# Shaping a nanobody against quinol monooxygenase YgiN

The binder covered a mostly helical surface of quinol monooxygenase YgiN from Granulicella, where alanine, leucine and methionine side chains lay among polar and charged ones. It was a nanobody of 118 residues, with three binding loops (CDR1, CDR2 and CDR3) on a supporting framework. All structures and binding effects described here were computed, not measured.

Target sequence: MAFFGGGEKVQVVAEIHARTGCKEAVRAMLTALVVPSRKENGCKQYHLHEDTKNPGSFDTCEEWASEALLEEHLGRAKQTLEQAEPLLDGDLKLVVLKLLV

Starting nanobody: QVQLQESGGGLVQAGGSLRLSCAASGTTFPVAFEGWYRQAPGKEREFVATIFDDGKTDYADSVKGRFTISRDNAKNTVYLQMNSLKPEDTAVYYCAVFALGLGLLLYWGQGTQVTVSS

A model of the two together, with the target as the first chain:
């Protein structure tokens, strides 16, 4: 019996905000995550952005080969972000998207 | 596993000095940055100082000119020299290390109490 690998591709936008005085540390932390994330199974795109009008506010734009592979990534990312909570202003906001066009 | 142990806290009179140490033990790993944070009763944890792997430093405005962060790579230890202490510096001080290994690893110490009496 043949398996179909993966599911439908999914896209992610995540917002991360640094606490006052922590933007340099959070920028360094998020920057260090980019290459390891791109090497994870199923990662098709992973880009980090900083809001040009609000330094210390960051977004990721990501694409994953399937929801299952995204969930594996999110499990690792959640652990890291929980440890980083004293550096962060509020909770991470994450939207899982499907490409329409 | 990496463990961080802060030391050097205590009770000191205003105007005095303390030197905090953060010794890392366990597996050696590439470090992106290390820092000190503090939390006073009833307040959120706040940034104090950071030292990056290229040697650049950054400080909270409230401690600039009074506190100095440094690193001794041979001892795998980060220091915070705290001079001209004020009662508002009273807090639990935490060491933090960001390490890049097989994934993102952020480690916190258990904290050391600094109390500055007037």

Residues are numbered sequentially along each chain, without an antibody numbering scheme. Target residues are always identified as such, and all others belong to the binder.

## CDR3 and the helical face

The first step put valine in place of Leu104, which lay against target Met29 and Leu33 and made a backbone hydrogen bond to target Thr80. The variant was predicted to preserve affinity and was not kept. Valine retained the bond and traded target Met29 for Pro36, apparently an even exchange.

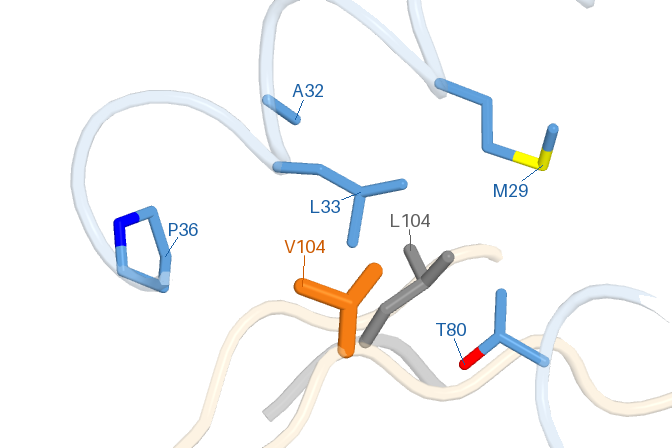
Valine in place of Leu104 near target Met29, Leu33, Pro36 and Thr80, with the old side chain gray, the new one orange and target residues blue. These views use one predicted model apiece and draw its polar contacts as dashes; only those that persist from model to model count as bonds in the text.

Next came tryptophan in place of Gly103, which had no steady contact. With this substitution, binding was likely to be better, and it entered the running best. The ring only grazed target Arg76 and Gln79, too little to explain the gain by itself.

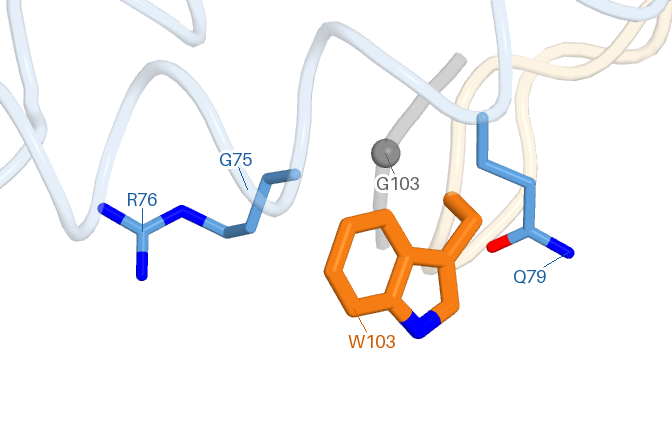
Tryptophan in place of Gly103, near target Gly75, Arg76 and Gln79.

## The loops across the two target helices

Leucine was tried in place of Phe52, a CDR2 residue resting on target Glu24, Ala25 and Ala28. Binding was expected to decrease relative to the running best. Leucine merely brushed target Ala28, suggesting that it could not replace the ring's coverage in this setting.

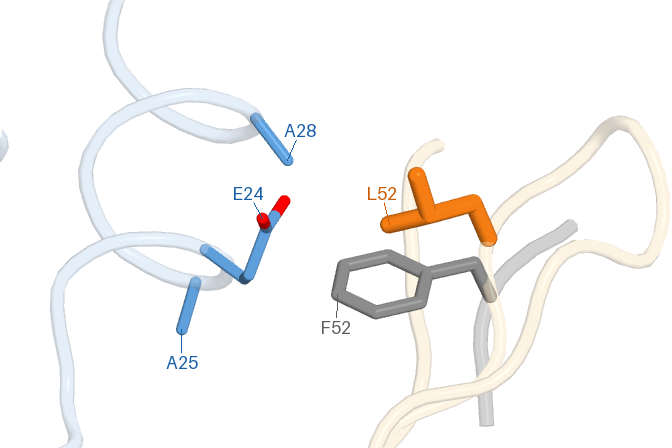
Leucine in place of Phe52, near target Glu24, Ala25 and Ala28.

One step combined isoleucine in place of Ala32, glutamate in place of Asp58, aspartate in place of Leu102 and valine in place of Leu104. Ala32 and Leu102 had no steady contacts, Asp58 grazed target Glu24, and Leu104 touched target Leu33, Pro36 and Thr80. The combination was predicted to enhance affinity and became the running best.

The pose shifted. Ile32 met target Ala28 and Ala32, Glu58 settled against target Glu24, Asp102 skimmed target Pro36, and Val104 covered target Ala32, Leu33 and Thr80. Phe33 and Phe98 also reached target Leu87. Broader nonpolar packing may have helped, but no single substitution could be credited.

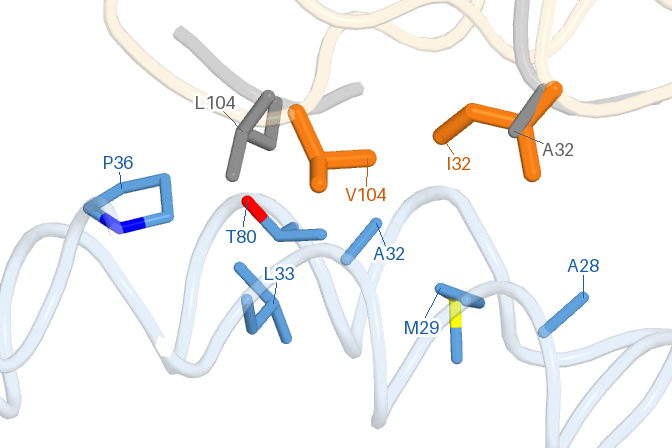
Valine in place of Leu104 and isoleucine in place of Ala32, near target Ala28, Met29, Ala32, Leu33 and Thr80.

Glutamate in place of Val104 then put a charge beside target Ala32, Leu33 and Thr80. Its predicted affinity about equalled that of the running best, which kept valine. Glutamate lay along target Leu33 and Pro36 and formed the backbone bond to target Thr80. The site seemed tolerant, perhaps because that bond needs no particular side chain.

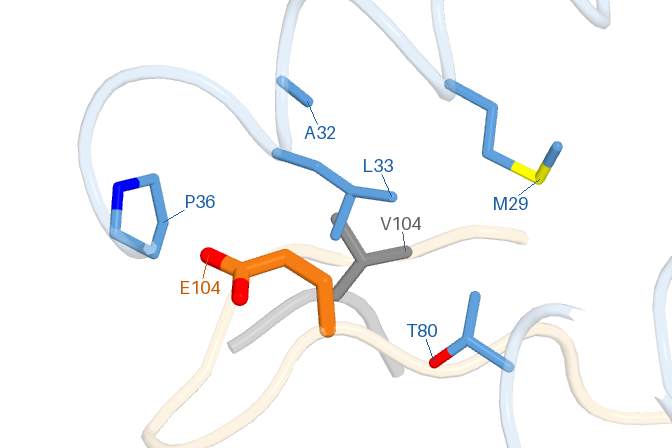
Glutamate in place of Val104, near target Leu33, Pro36 and Thr80.

Serine was tried in place of Phe33, whose CDR1 ring spanned target Ala25, Ala28, Met29 and Leu87. This variant was modelled as binding far more loosely. Serine made no steady contact, probably being too small and polar to cover that nonpolar patch.

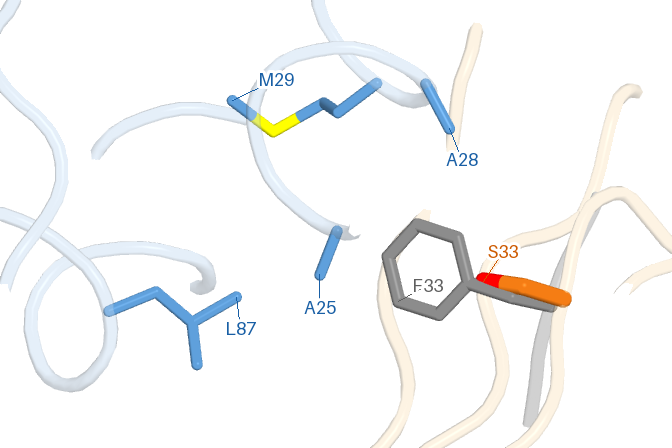
Serine in place of Phe33, near target Ala25, Ala28, Met29 and Leu87.

Leucine in place of Phe52 was tried again, with the ring still on target Glu24, Ala25 and Ala28. The variant was predicted to be affinity-enhancing and was carried forward. Leucine lay against target Glu24, while Thr50 picked up target Ala25. The same substitution had lost earlier, so the intervening substitutions and shifted pose had probably changed what fitted here.

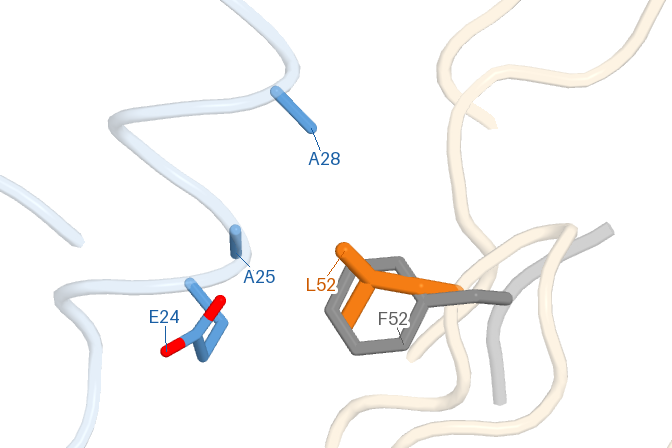
Leucine in place of Phe52, beside target Glu24, Ala25 and Ala28.

## The rim of the interface

With lysine in place of Leu106, a CDR3 residue leaning on target Gln83, binding was likely to be comparable, and leucine stayed. Lysine added hydrogen bonding to target Gln83, but Arg45 lost target Pro86 and Val104 lost target Ala32. The gains and losses may have cancelled.

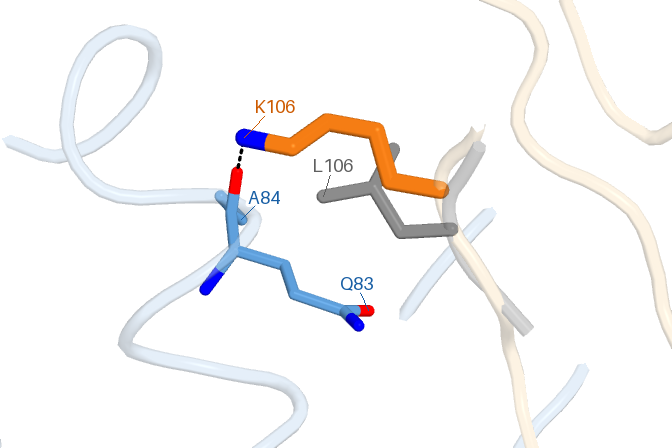
Lysine in place of Leu106, near target Gln83 and Ala84.

Another step put leucine in place of Thr28, asparagine in place of Pro30, threonine in place of Glu34 and threonine in place of Lys56. Only Lys56 had a steady contact, a salt bridge with target Glu24. Binding was expected to fall sharply. None of the new residues engaged the target. Losing the charge pair was a plausible cause, though the other substitutions could have altered the shape of CDR1.

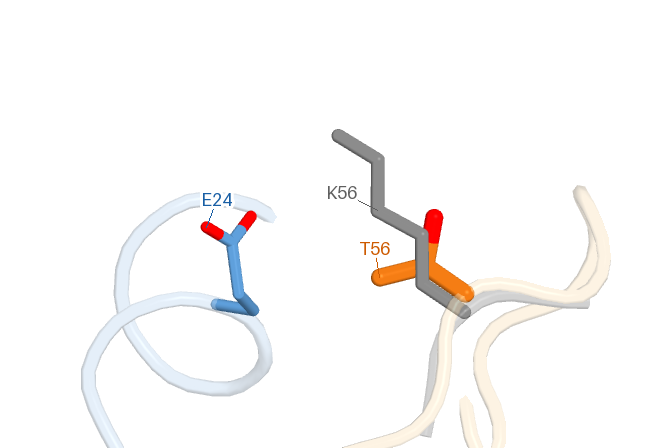
Threonine in place of Lys56, near target Glu24.

## CDR2 beside target Glu24

Valine in place of Leu52, which rested on target Glu24, was predicted to reduce affinity. Valine kept that contact, while Arg45 lost target Pro86. The shorter side chain may have fitted less snugly, though the contacts offered little explanation.

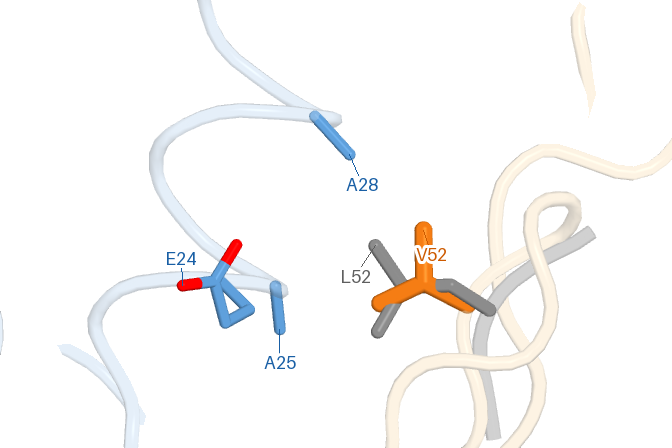
Valine in place of Leu52, near target Glu24, Ala25 and Ala28.

Alanine in place of Leu52 shortened the same side chain further. Its predicted affinity trailed far behind that of the running best. Alanine no longer reached target Glu24, and Ile32 lost target Ala28. In this pose, position 52 appeared to need about the reach of leucine.

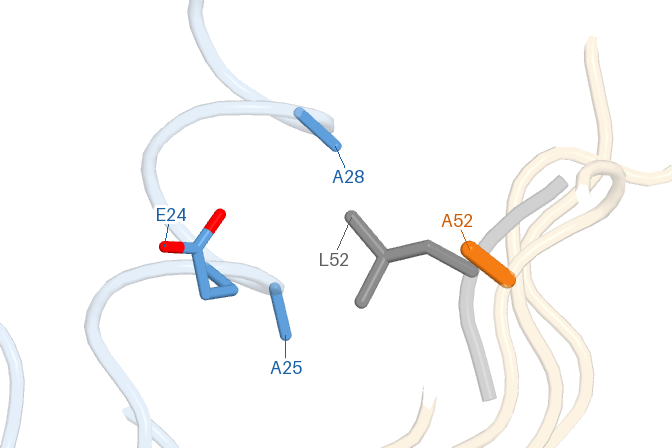
Alanine in place of Leu52, near target Glu24, Ala25 and Ala28.

## The nonpolar center and its neighbors

The next step put asparagine in place of Ile32, valine in place of Phe33, arginine in place of Lys56 and leucine in place of Phe98. Ile32 had covered target Ala28 and Ala32, and Lys56 had paired with target Glu24. Both rings had touched target Met29 and Leu87. The variant was modelled as binding more loosely. Asn32 and Arg56 made no steady contact, Val33 touched only target Ala28, and Leu98 only target Met29. Thinner packing and the missing salt bridge could both have contributed.

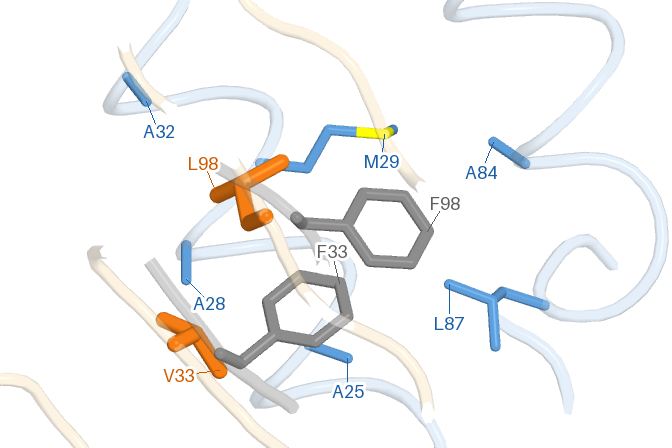
Valine in place of Phe33 and leucine in place of Phe98, near target Ala28, Met29, Ala84 and Leu87.

Leucine in place of Ile32 was then combined with phenylalanine in place of Leu52, aspartate in place of Glu58 and valine in place of Trp103. Ile32 and Leu52 had their earlier contacts. Glu58 by now lay on target Gly21, Cys22 and Glu24 and hydrogen-bonded to the target backbone from Lys23 to Ala25. Trp103 covered target Leu33, Pro36, Arg76 and Ala77 and bonded to target Thr80.

This variant was predicted to lower affinity greatly. The pose shifted, and although Phe52 held target Glu24, Leu32 and Asp58 only skimmed the surface and Val103 lost contact. The shorter side chains at 58 and 103 probably lacked reach, but neither was tested alone.

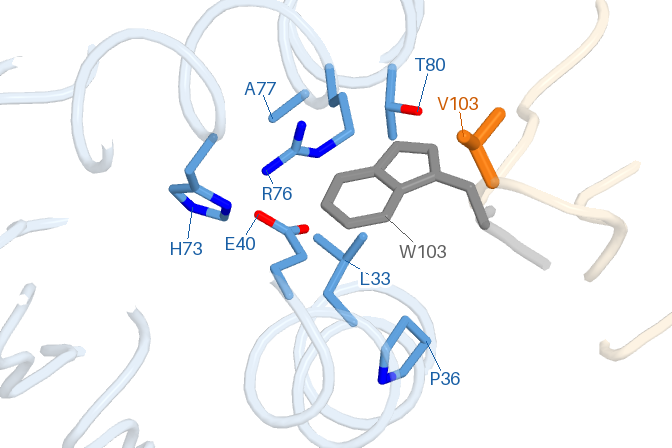
Valine in place of Trp103, near target Leu33, Pro36, Arg76, Ala77 and Thr80.

A further step placed tryptophan at Ile32, isoleucine at Phe33, isoleucine at Glu58 and tyrosine at Leu106. The old residues had touched the target's nonpolar patch, its backbone around Glu24, and its Gln83. Binding was likely to be far poorer. No reliable pose emerged, so the cause stayed uncertain, although an isoleucine side chain cannot make glutamate's hydrogen bonds.

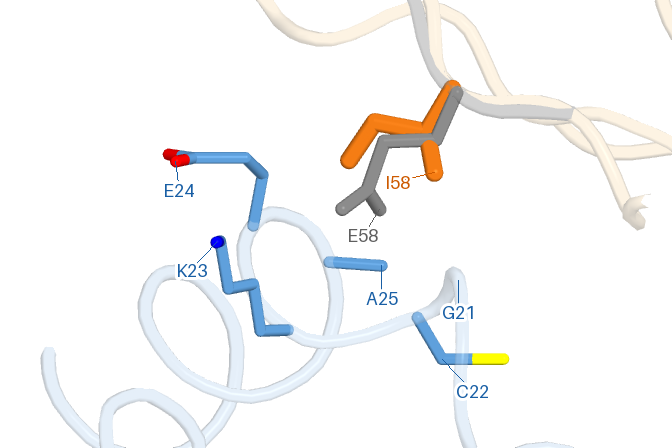
Isoleucine in place of Glu58, with the variant laid onto the earlier pose near target Gly21 to Ala25.

Leucine in place of Phe33 came with arginine in place of Glu58, arginine in place of Leu100 and glycine in place of Val104. Leu100 had grazed target Ala32 and Pro36, while the others held the contacts already described. Binding was expected to decrease steeply. Arg58 formed a salt bridge with target Glu24 but lacked the hydrogen bonds to the target backbone. Leu33 reached only target Ala25, Arg100 made no steady contact, and Gly104 offered only a backbone bond to target Thr80. One new charge pair apparently could not repay so many losses.

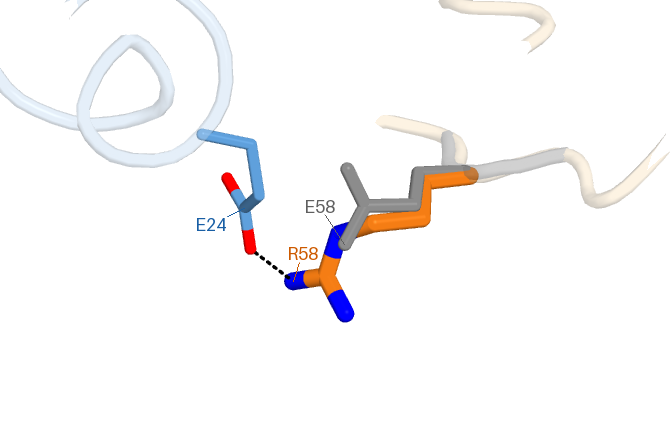
Arginine in place of Glu58 near target Glu24, with the old binder laid onto the new pose.

Glutamate in place of Leu100 changed only that light contact with target Ala32 and Pro36. It was predicted to reduce affinity greatly. Glutamate made no steady contact, and the small loss of packing hardly explained the drop. A charge may have been costly near this nonpolar surface, or it may have disturbed CDR3.

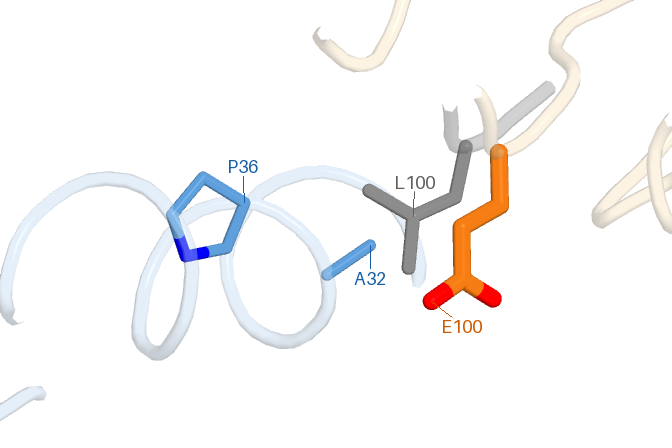
Glutamate in place of Leu100, near target Ala32 and Pro36.

## CDR1 and the surface around target Gln83

The following step put histidine in place of Phe33, arginine in place of Thr50, phenylalanine in place of Tyr59 and arginine in place of Leu106. The old residues had touched, respectively, the target's nonpolar patch and its Ala25, Gly21 (lightly) and Gln83. Predicted affinity fell far short of the running best. The complex could not be modelled with confidence, leaving no contacts to explain why.

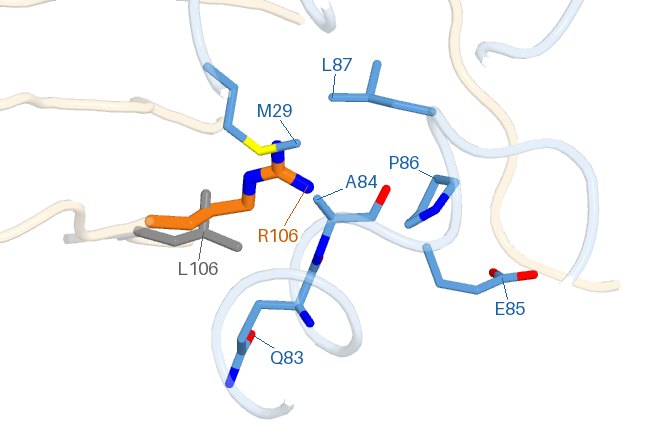
Arginine in place of Leu106, with the variant laid onto the earlier pose near target Gln83 to Leu87.

Valine in place of Ile32 removed one carbon from the side chain bridging target Ala28 and Ala32. The variant was modelled as binding much more loosely. Valine reached only target Ala28, suggesting that isoleucine's extra length mattered against the small target alanines.

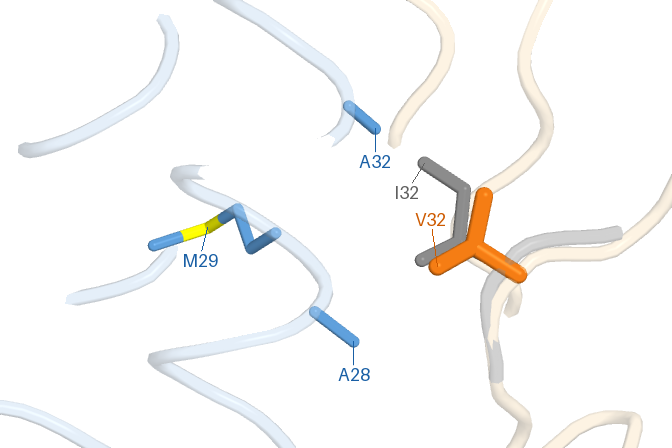
Valine in place of Ile32, near target Ala28, Met29 and Ala32.

Alanine in place of Leu106 trimmed the side chain lying on target Gln83. It was predicted to be strongly affinity-enhancing and became the running best. Alanine kept the contact, Phe98 also reached target Gln83, and Val104 regained its backbone bond to target Thr80. Since the long lysine had brought no gain, less bulk may have let CDR3 settle more closely.

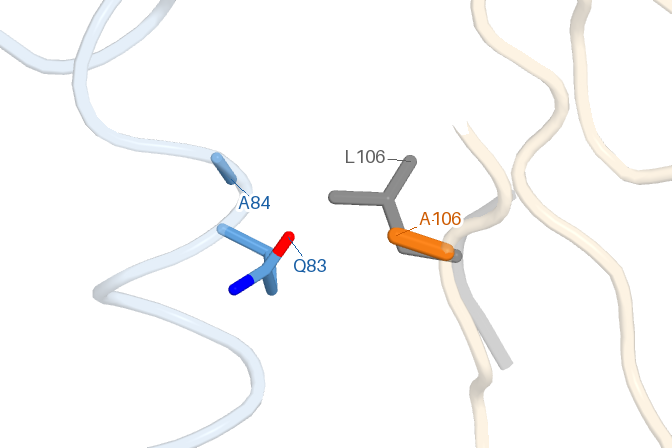
Alanine in place of Leu106, near target Gln83 and Ala84.

## What the target surface favored

The best design overall carried Ile32, Leu52, Glu58, Asp102, Trp103, Val104 and Ala106. It was predicted to bind far better than the starting nanobody, with a confidently modelled interface.

Final nanobody: QVQLQESGGGLVQAGGSLRLSCAASGTTFPVIFEGWYRQAPGKEREFVATILDDGKTEYADSVKGRFTISRDNAKNTVYLQMNSLKPEDTAVYYCAVFALGDWVLAYWGQGTQVTVSS

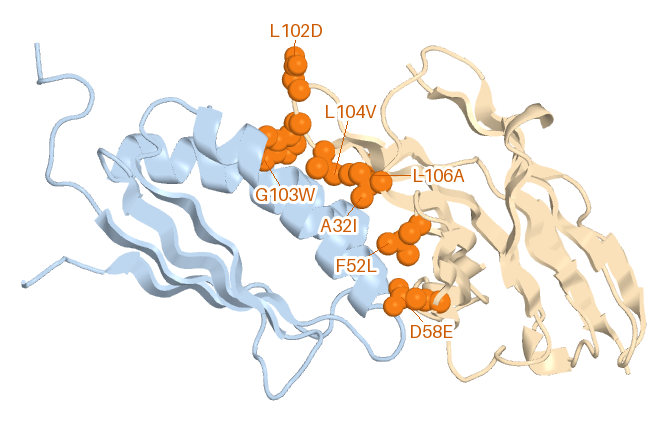
The whole final complex, with the target pale blue, the binder pale orange and side chains that differ from the start shown as orange spheres.

The predictions favored nonpolar coverage of the target helices: isoleucine at 32 across target Ala28 and Ala32, phenylalanine at 33 between target Ala25 and Leu87, and tryptophan at 103 over target Leu33, Pro36, Arg76 and Ala77. Phe98 and the framework residues Tyr37, Arg45 and Phe47 extended that coverage. Near target Glu24, they favored leucine at 52 in the final pose, along with Lys56 for a salt bridge and Glu58 for hydrogen bonds to the target backbone, though those two were only changed in combinations.

Position 104 tolerated several side chains, while 106 did best with a small one. The predictions argued against shortening Ile32 or Leu52, replacing the ring at 33 with a small polar group, and putting an acidic residue at 100.